# Shaping a nanobody against an MqsR family toxin

The starting design is a nanobody (VHH) that sits against a helical stretch and the neighbouring loops of its target, a type II toxin-antitoxin system MqsR family toxin from Bacillales. All structures and binding outcomes here are computed rather than measured.

Target sequence: MSLEETCKTVLAEMKQLILEGKKHFVRRNRQGKNYLQQLLDMNLTSIDAAWECIVNDLNHTHYHSGPMHDHQDGPGSPLVVWVFKMEINGVIAYIKLKIETNGRGCVCLSFHEDEP

Starting nanobody: QVQLVESGGALVQPGGSLRLSCAASGFSISSFQMRWYRQAPGKEREWVAGITPDGSGTSYEDSVEGRFTISRDDARNTVYLQMNSLKPEDTAVYYCAAKRRLRRGGSIYYWGQGTQVTVSS

Numbering runs sequentially along each chain, not by an antibody scheme. In the binder's CDR1, Q33 rests on target L40 and hydrogen bonds to its backbone and to target N43. Binder R35 also leans on L40 and forms a salt bridge with target D41. The binder's framework residue W47 covers target N34, L36, Q37 and L40. Its S59, in CDR2, meets target T45, and its R101, in CDR3, lies against target V91.

Each mutant is built from and compared with the current lead, the best design so far.

## G to L at position 57

How does G to L at position 57 alter the way the binder recognises the target? Predicted recognition worsens sharply.

Binder G57, in CDR2, only grazes target T45. Leucine adds bulk and restricts the backbone, which these surroundings may not accommodate, but the mutant cannot be placed reliably enough to tell. The starting design remains the current lead.

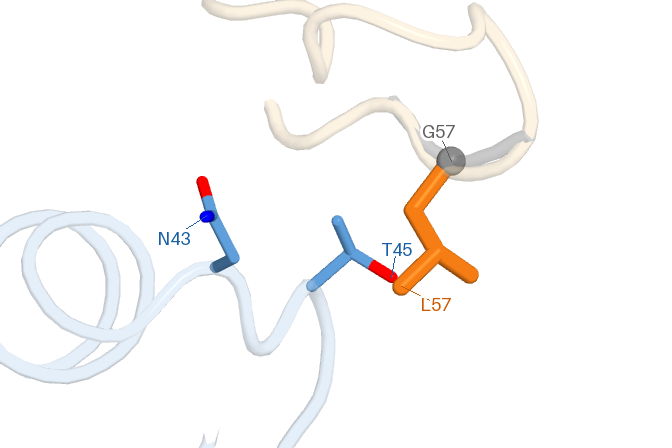
G to L at position 57, laid onto the earlier pose, with the old residue gray, the new side chain orange and target N43 and T45 blue. Dashes in these pictures mark polar contacts in a single prediction; the discussion ignores those that don't recur across predictions.

## Q to I at position 33

Does the mutant with Q to I at position 33 bind less well than the current lead? Yes, it is predicted to bind far less well.

Isoleucine's hydrocarbon side chain cannot make glutamine's hydrogen bonds to target N43 and the L40 backbone. Losing them with nothing in their place is a plausible cause, although no dependable bound structure emerges.

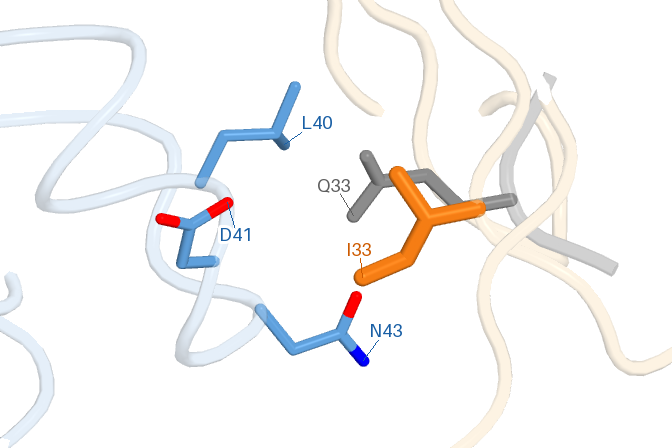
Q to I at position 33, beside target L40, D41 and N43.

## R to L at position 101

Is the interaction likely to be reinforced by R to L at position 101? Yes, the modelled interaction is reinforced.

Leucine keeps arginine's contact with target V91 and also settles against target N43. Elsewhere, binder T52 now meets N43, while binder R103 gains a salt bridge with target E87 and a backbone hydrogen bond with target G90. The shorter, uncharged side chain may let CDR3 sit more snugly in this setting. This mutant becomes the current lead.

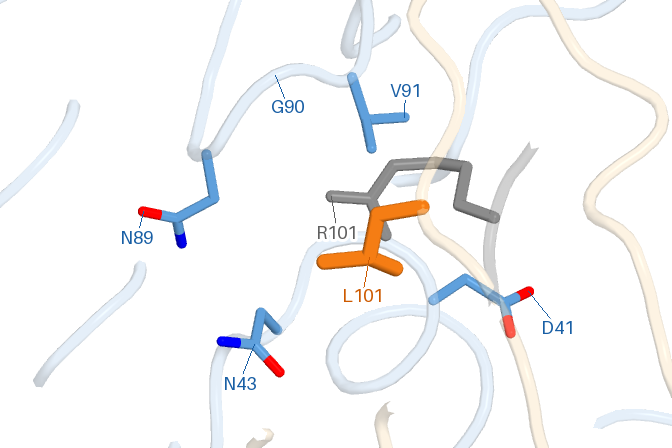
R to L at position 101, among target D41, N43, N89, G90 and V91.

## G to N at position 106 and Y to D at position 109

Do G to N at position 106 and Y to D at position 109 make this binder stickier? Yes, it is predicted to be stickier.

Where glycine only brushes target E113, binder N106 lies against it and hydrogen bonds through both backbone and side chain, an amide being a natural partner for a carboxylate. Binder Y109 skims target D41, whereas D109 has no lasting contact. Binder D62 also gains a hydrogen bond to target Y35, and binder R104 reaches target I92. The contacts point toward N106, but either substitution could contribute. Both are carried forward in the current lead.

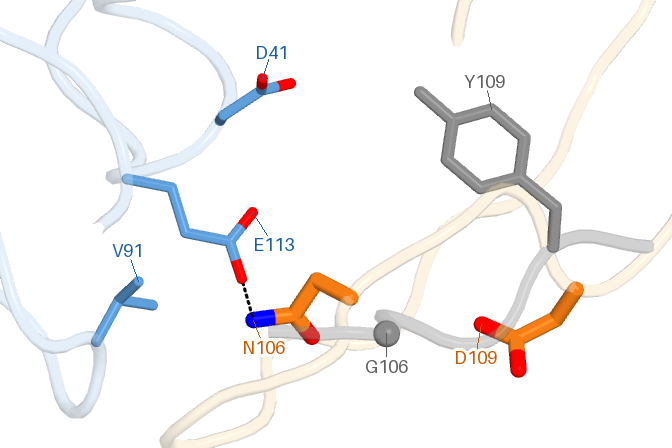
G to N at position 106 and Y to D at position 109, with target D41, V91 and E113.

## G to L at position 57 and N to G at position 106

What happens to recognition with G to L at position 57 and N to G at position 106? It is computed to worsen greatly.

Glycine removes the amide that bonds to target E113, while leucine adds bulk near target T45. The mutant's placement is uncertain, and the two effects cannot be separated. Neither substitution is kept.

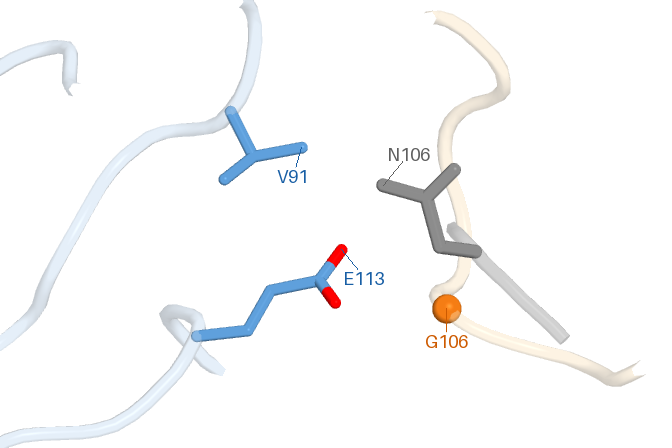
N to G at position 106, near target V91 and E113.

## S to T at position 28 and L to R at position 101

Does the nanobody bind less well with S to T at position 28 and L to R at position 101? Yes, far less well in the prediction.

Binder position 28 makes no stable contact as either residue. Arginine at 101 trades leucine's hold on target N43 and V91 for target N89. Binder R103 loses its salt bridge to target E87 and a backbone bond to target I92, and binder D62 releases target Y35. This suggests an unsettled CDR3, and the current lead stands.

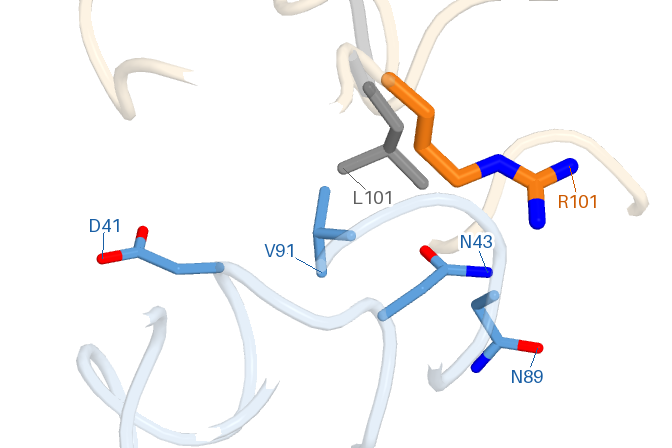
L to R at position 101, with target D41, N43, N89 and V91.

## P to S at position 53, T to S at position 58 and L to G at position 101

Are P to S at position 53, T to S at position 58 and L to G at position 101 likely to reinforce the interaction? No, they are expected to undermine it severely.

Binder P53 and T58 make only glancing contact with target N43 and T45, respectively, while binder L101 nestles against target N43 and V91. Removing that leucine and making two loops more flexible could both be costly, but there is no trustworthy complex to inspect.

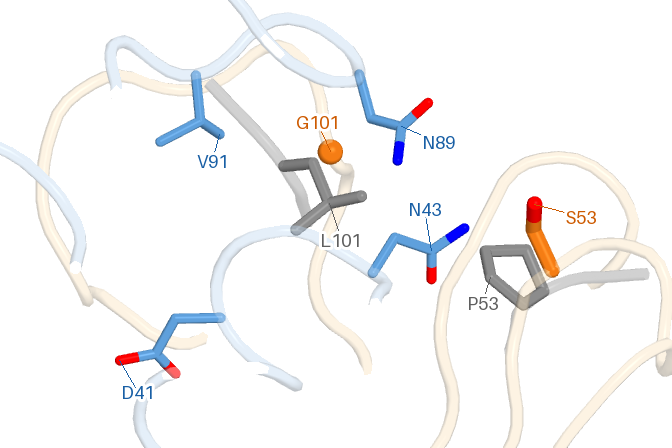
L to G at position 101 and P to S at position 53, near target D41, N43, N89 and V91.

## Q to L at position 33, R to W at position 35 and S to E at position 59

Is the binder stickier with Q to L at position 33, R to W at position 35 and S to E at position 59? No, it is modelled as much less sticky.

The old residues hold target L40, D41, N43 and T45, but the mutant docks elsewhere. Its L33 skims target P67 and V80, its W35 lies on target H69, P78 and V80, and its E59 meets target M68 and bonds to the H69 backbone. Losing CDR1's hydrogen bonds and salt bridge together may release the original site.

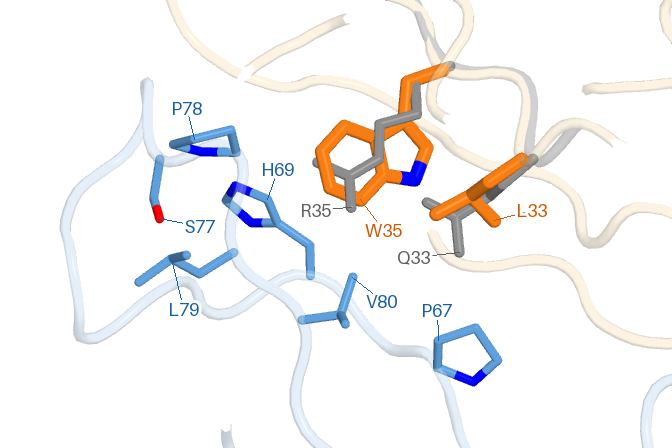
R to W at position 35 and Q to L at position 33, with the old binder laid onto the new pose by target P67, H69, P78 and V80.

## G to L at position 57, with L101, N106 and D109 in place

How does G to L at position 57 alter recognition in the current lead? Predicted recognition becomes much worse.

Leucine turns a faint touch on target T45 into real packing, while binder D62 loses its hydrogen bond to target Y35. That modest exchange does not readily explain so large a drop.

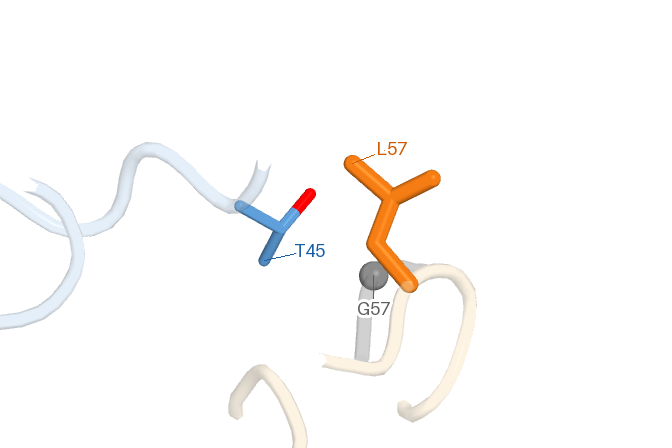
G to L at position 57, beside target T45.

## T to N at position 52

Does the mutant with T to N at position 52 bind less well than the current lead? Yes, its computed binding is far poorer.

Asparagine keeps threonine's contact with target N43 and adds a hydrogen bond to its backbone, and binder K99 gains one to the backbone of target D41. However, binder L101 leaves target V91, and binder R103 loses its packing and backbone bond with target I92. The new bonds apparently fail to repay what CDR3 gives up.

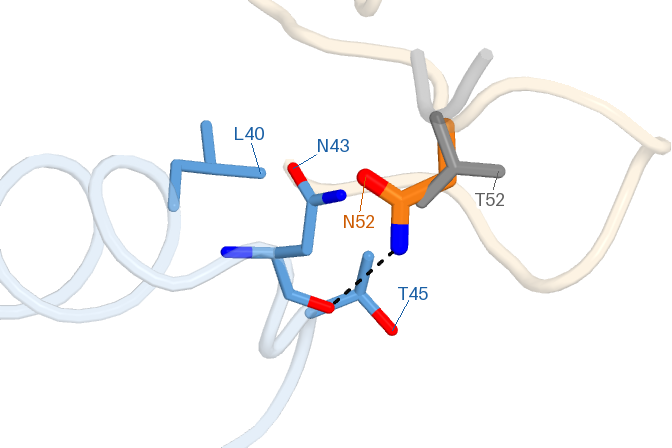
T to N at position 52, with target L40, N43 and T45.

## Q to I at position 33 and L to R at position 101

Is the interaction likely to be reinforced by Q to I at position 33 with L to R at position 101? No, it is predicted to be badly undermined.

Both original residues engage target N43, with glutamine also holding target L40 and leucine target V91. The mutant finds no convincing position, so what their replacements do is unknown.

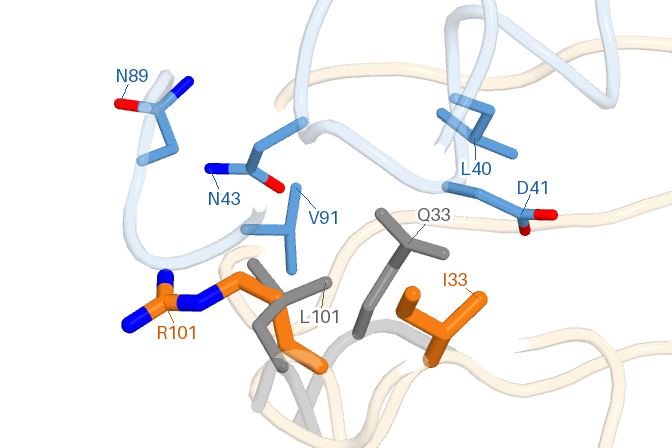
L to R at position 101 and Q to I at position 33, among target L40, D41, N43, N89 and V91.

## L to R at position 101

Does L to R at position 101 alone make the binder stickier? No, the prediction is for a far less sticky binder.

Arginine merely brushes target N89 instead of resting on target N43 and V91, and binder R103 loses its grip on target E87 and I92. This echoes the mutant that also changes position 28, suggesting that arginine is enough to account for that decline.

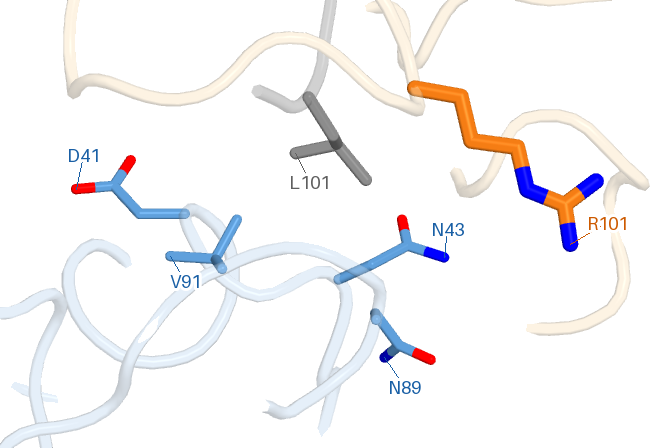
L to R at position 101, near target D41, N43, N89 and V91.

## Q to L at position 33, G to L at position 57 and R to K at position 103

How is recognition altered by Q to L at position 33, G to L at position 57 and R to K at position 103? Modelled recognition falls steeply.

Binder position 33 gives up its bonds to target L40 and N43, and position 57 grows beside target T45. Lysine keeps the positive charge but lacks arginine's broad, flat tip, which may matter against target E87 and I92. Without a credible complex, no single substitution can be blamed.

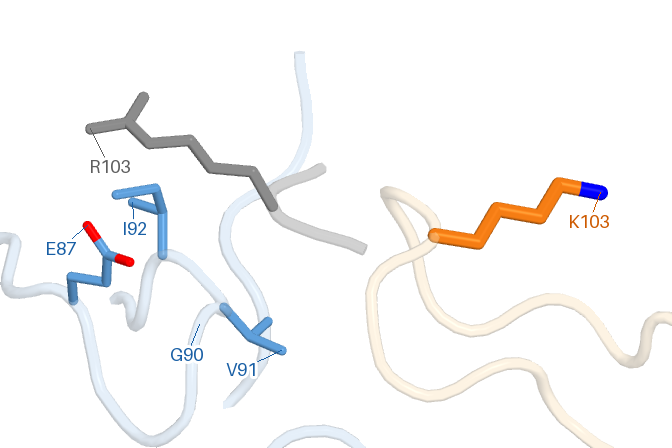
R to K at position 103, laid onto the earlier pose by target E87, G90, V91 and I92.

## G to L at position 57 and L to R at position 101

Does the mutant with G to L at position 57 and L to R at position 101 bind less well? Yes, it is expected to bind much less well.

It adds bulk near target T45 and removes the leucine lying on target N43 and V91. Each substitution separately harms the current lead, and together they yield no well-defined arrangement.

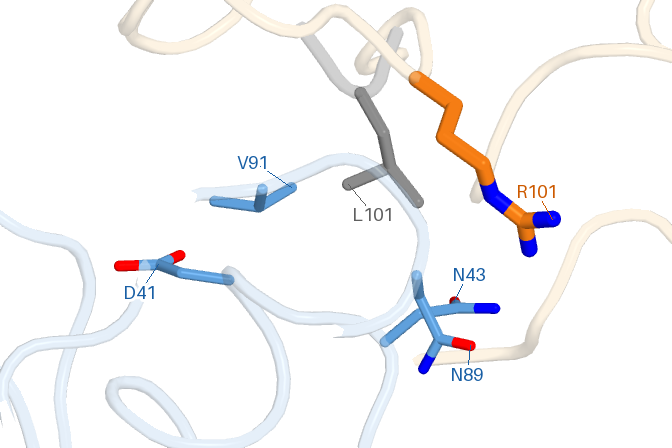
L to R at position 101, laid onto the earlier pose by target D41, N43, N89 and V91.

## S to W at position 59, R to T at position 103 and N to W at position 106

Are S to W at position 59, R to T at position 103 and N to W at position 106 likely to reinforce the interaction? No, the computed interaction is heavily undermined.

Threonine cannot replace arginine's salt bridge to target E87, and large rings displace small polar side chains beside target T45 and E113. Lost charge pairing and crowding are both plausible, though the new contacts remain unresolved.

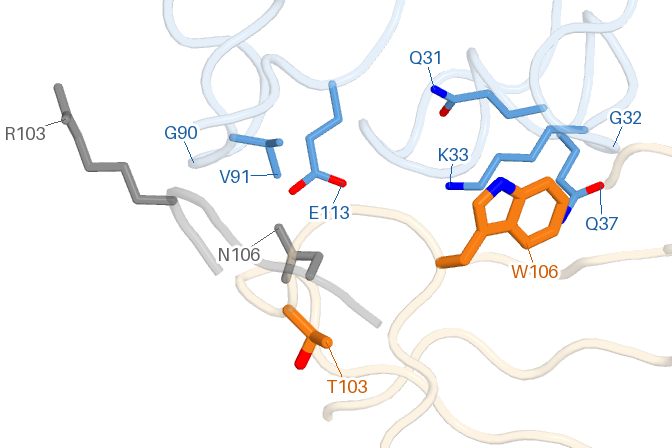
N to W at position 106 and R to T at position 103, laid onto the earlier pose, with target residues including Q31, Q37, G90, V91 and E113.

## Q to I at position 33, G to L at position 57 and L to R at position 101

Do Q to I at position 33, G to L at position 57 and L to R at position 101 make this binder stickier? Yes, it is predicted to be stickier.

Binder I33 gives up glutamine's hydrogen bonds and rests against target D41. Binder R101 takes over the polar role, bonding to target N43 and the backbones of target L40 and D41 while keeping leucine's contact with target V91. Binder L57 lies across target N43 and T45, where glycine offers almost nothing.

The neighbours shift too. Binder T52 moves from target N43 to L40, and binder R35 and W47 leave L40. R35 gains target Q37, and binder E44 bonds to the backbone of target Q31.

Each substitution fares poorly alone, so they appear to cooperate. Perhaps isoleucine vacates the bonding site for arginine while L57 steadies the shifted fit. This mutant becomes the current lead.

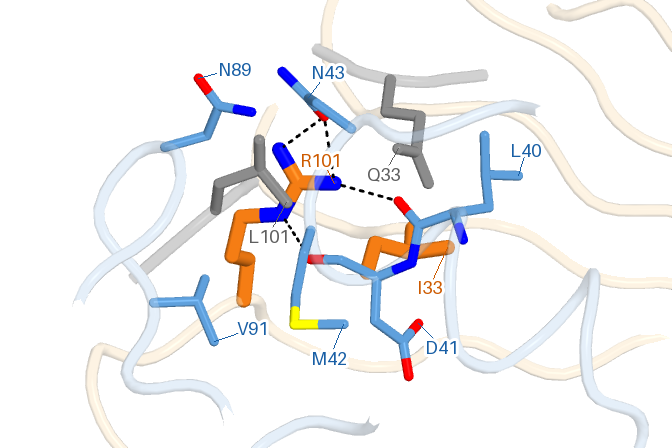
L to R at position 101 and Q to I at position 33, with target L40, D41, M42, N43, N89 and V91.

## K to L at position 99 and R to F at position 101

How do K to L at position 99 and R to F at position 101 alter recognition? It worsens greatly in the prediction.

In the current lead, binder K99 forms a salt bridge with target E113, and binder R101 bonds to target L40, D41 and N43. Neither hydrophobic side chain can do that work, a likely reason why no reliable complex appears.

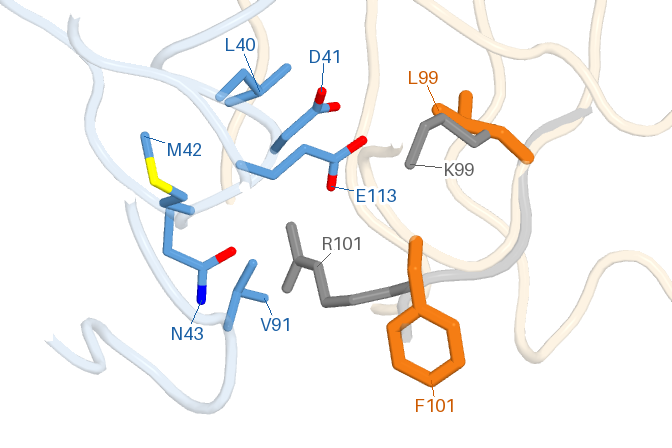
R to F at position 101 and K to L at position 99, laid onto the earlier pose by target L40, D41, N43, V91 and E113.

## I to L at position 33, T to E at position 58 and S to E at position 59

Does the nanobody bind less well with I to L at position 33, T to E at position 58 and S to E at position 59? Yes, its modelled binding is far weaker.

Binder I33 rests on target D41, binder T58 skims target L40 and T45, and binder S59 sits against L40. Glutamates may be poorly suited to that hydrophobic neighbour, and leucine branches differently from isoleucine, but the placement is too uncertain to separate these causes.

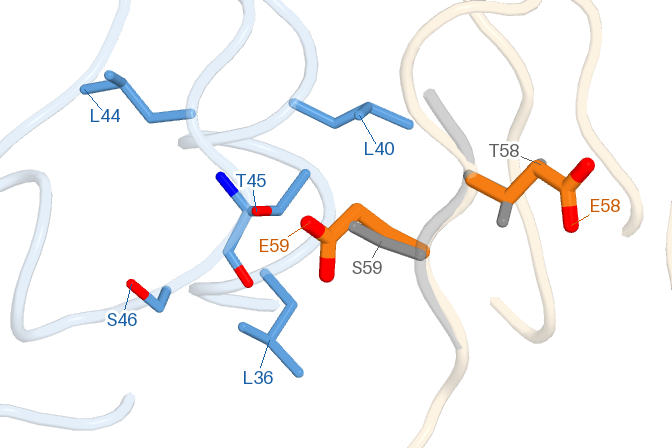
S to E at position 59 and T to E at position 58, laid onto the earlier pose by target L36, L40, L44, T45 and S46.

## The final design and what the target favors

The best design overall carries Q to I at position 33, G to L at position 57, G to N at position 106 and Y to D at position 109, with the original arginine restored at 101. Its interface is confidently modelled, and its predicted binding is far better than the starting design's.

Final nanobody: QVQLVESGGALVQPGGSLRLSCAASGFSISSFIMRWYRQAPGKEREWVAGITPDGSLTSYEDSVEGRFTISRDDARNTVYLQMNSLKPEDTAVYYCAAKRRLRRGNSIDYWGQGTQVTVSS

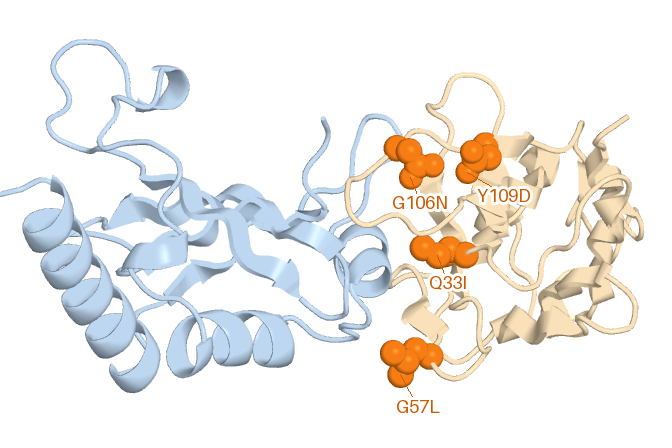
The whole final complex, with the target pale blue, the binder pale orange and side chains that differ from the start as orange spheres.

The predictions favor a hydrogen bond donor facing target N43 and the backbone around target L40. Binder Q33 can supply it alongside L101, but the preferred arrangement is R101 supported by both hydrophobic I33 and L57. Around that centre, the binder's small T52 and S59 fit against target L40, its aromatic W47 covers target N34, L36 and Q37, and its polar E44 reaches target Q31.

They also favor positive side chains opposite the target's acids. Binder R35, K99, R103 and R104 pair with target D41, E113, E87 and D114, respectively, although R104 also sits near the like charge of target K85. Backbone bonds join binder R103 to target I92 and binder G105 to target D114. Binder N106 and D109 help as a pair when introduced, though neither is among the final interface's main contacts.

The predictions argue against removing those donors or salt bridges without replacement, and against loosening CDR3 from target V91 and I92. Bulky or acidic residues at binder position 59 also look unfavorable, though they appear only alongside other substitutions. Above all, the predictions favor choosing binder positions 33, 57 and 101 together, since the side chain that suits each depends on the others.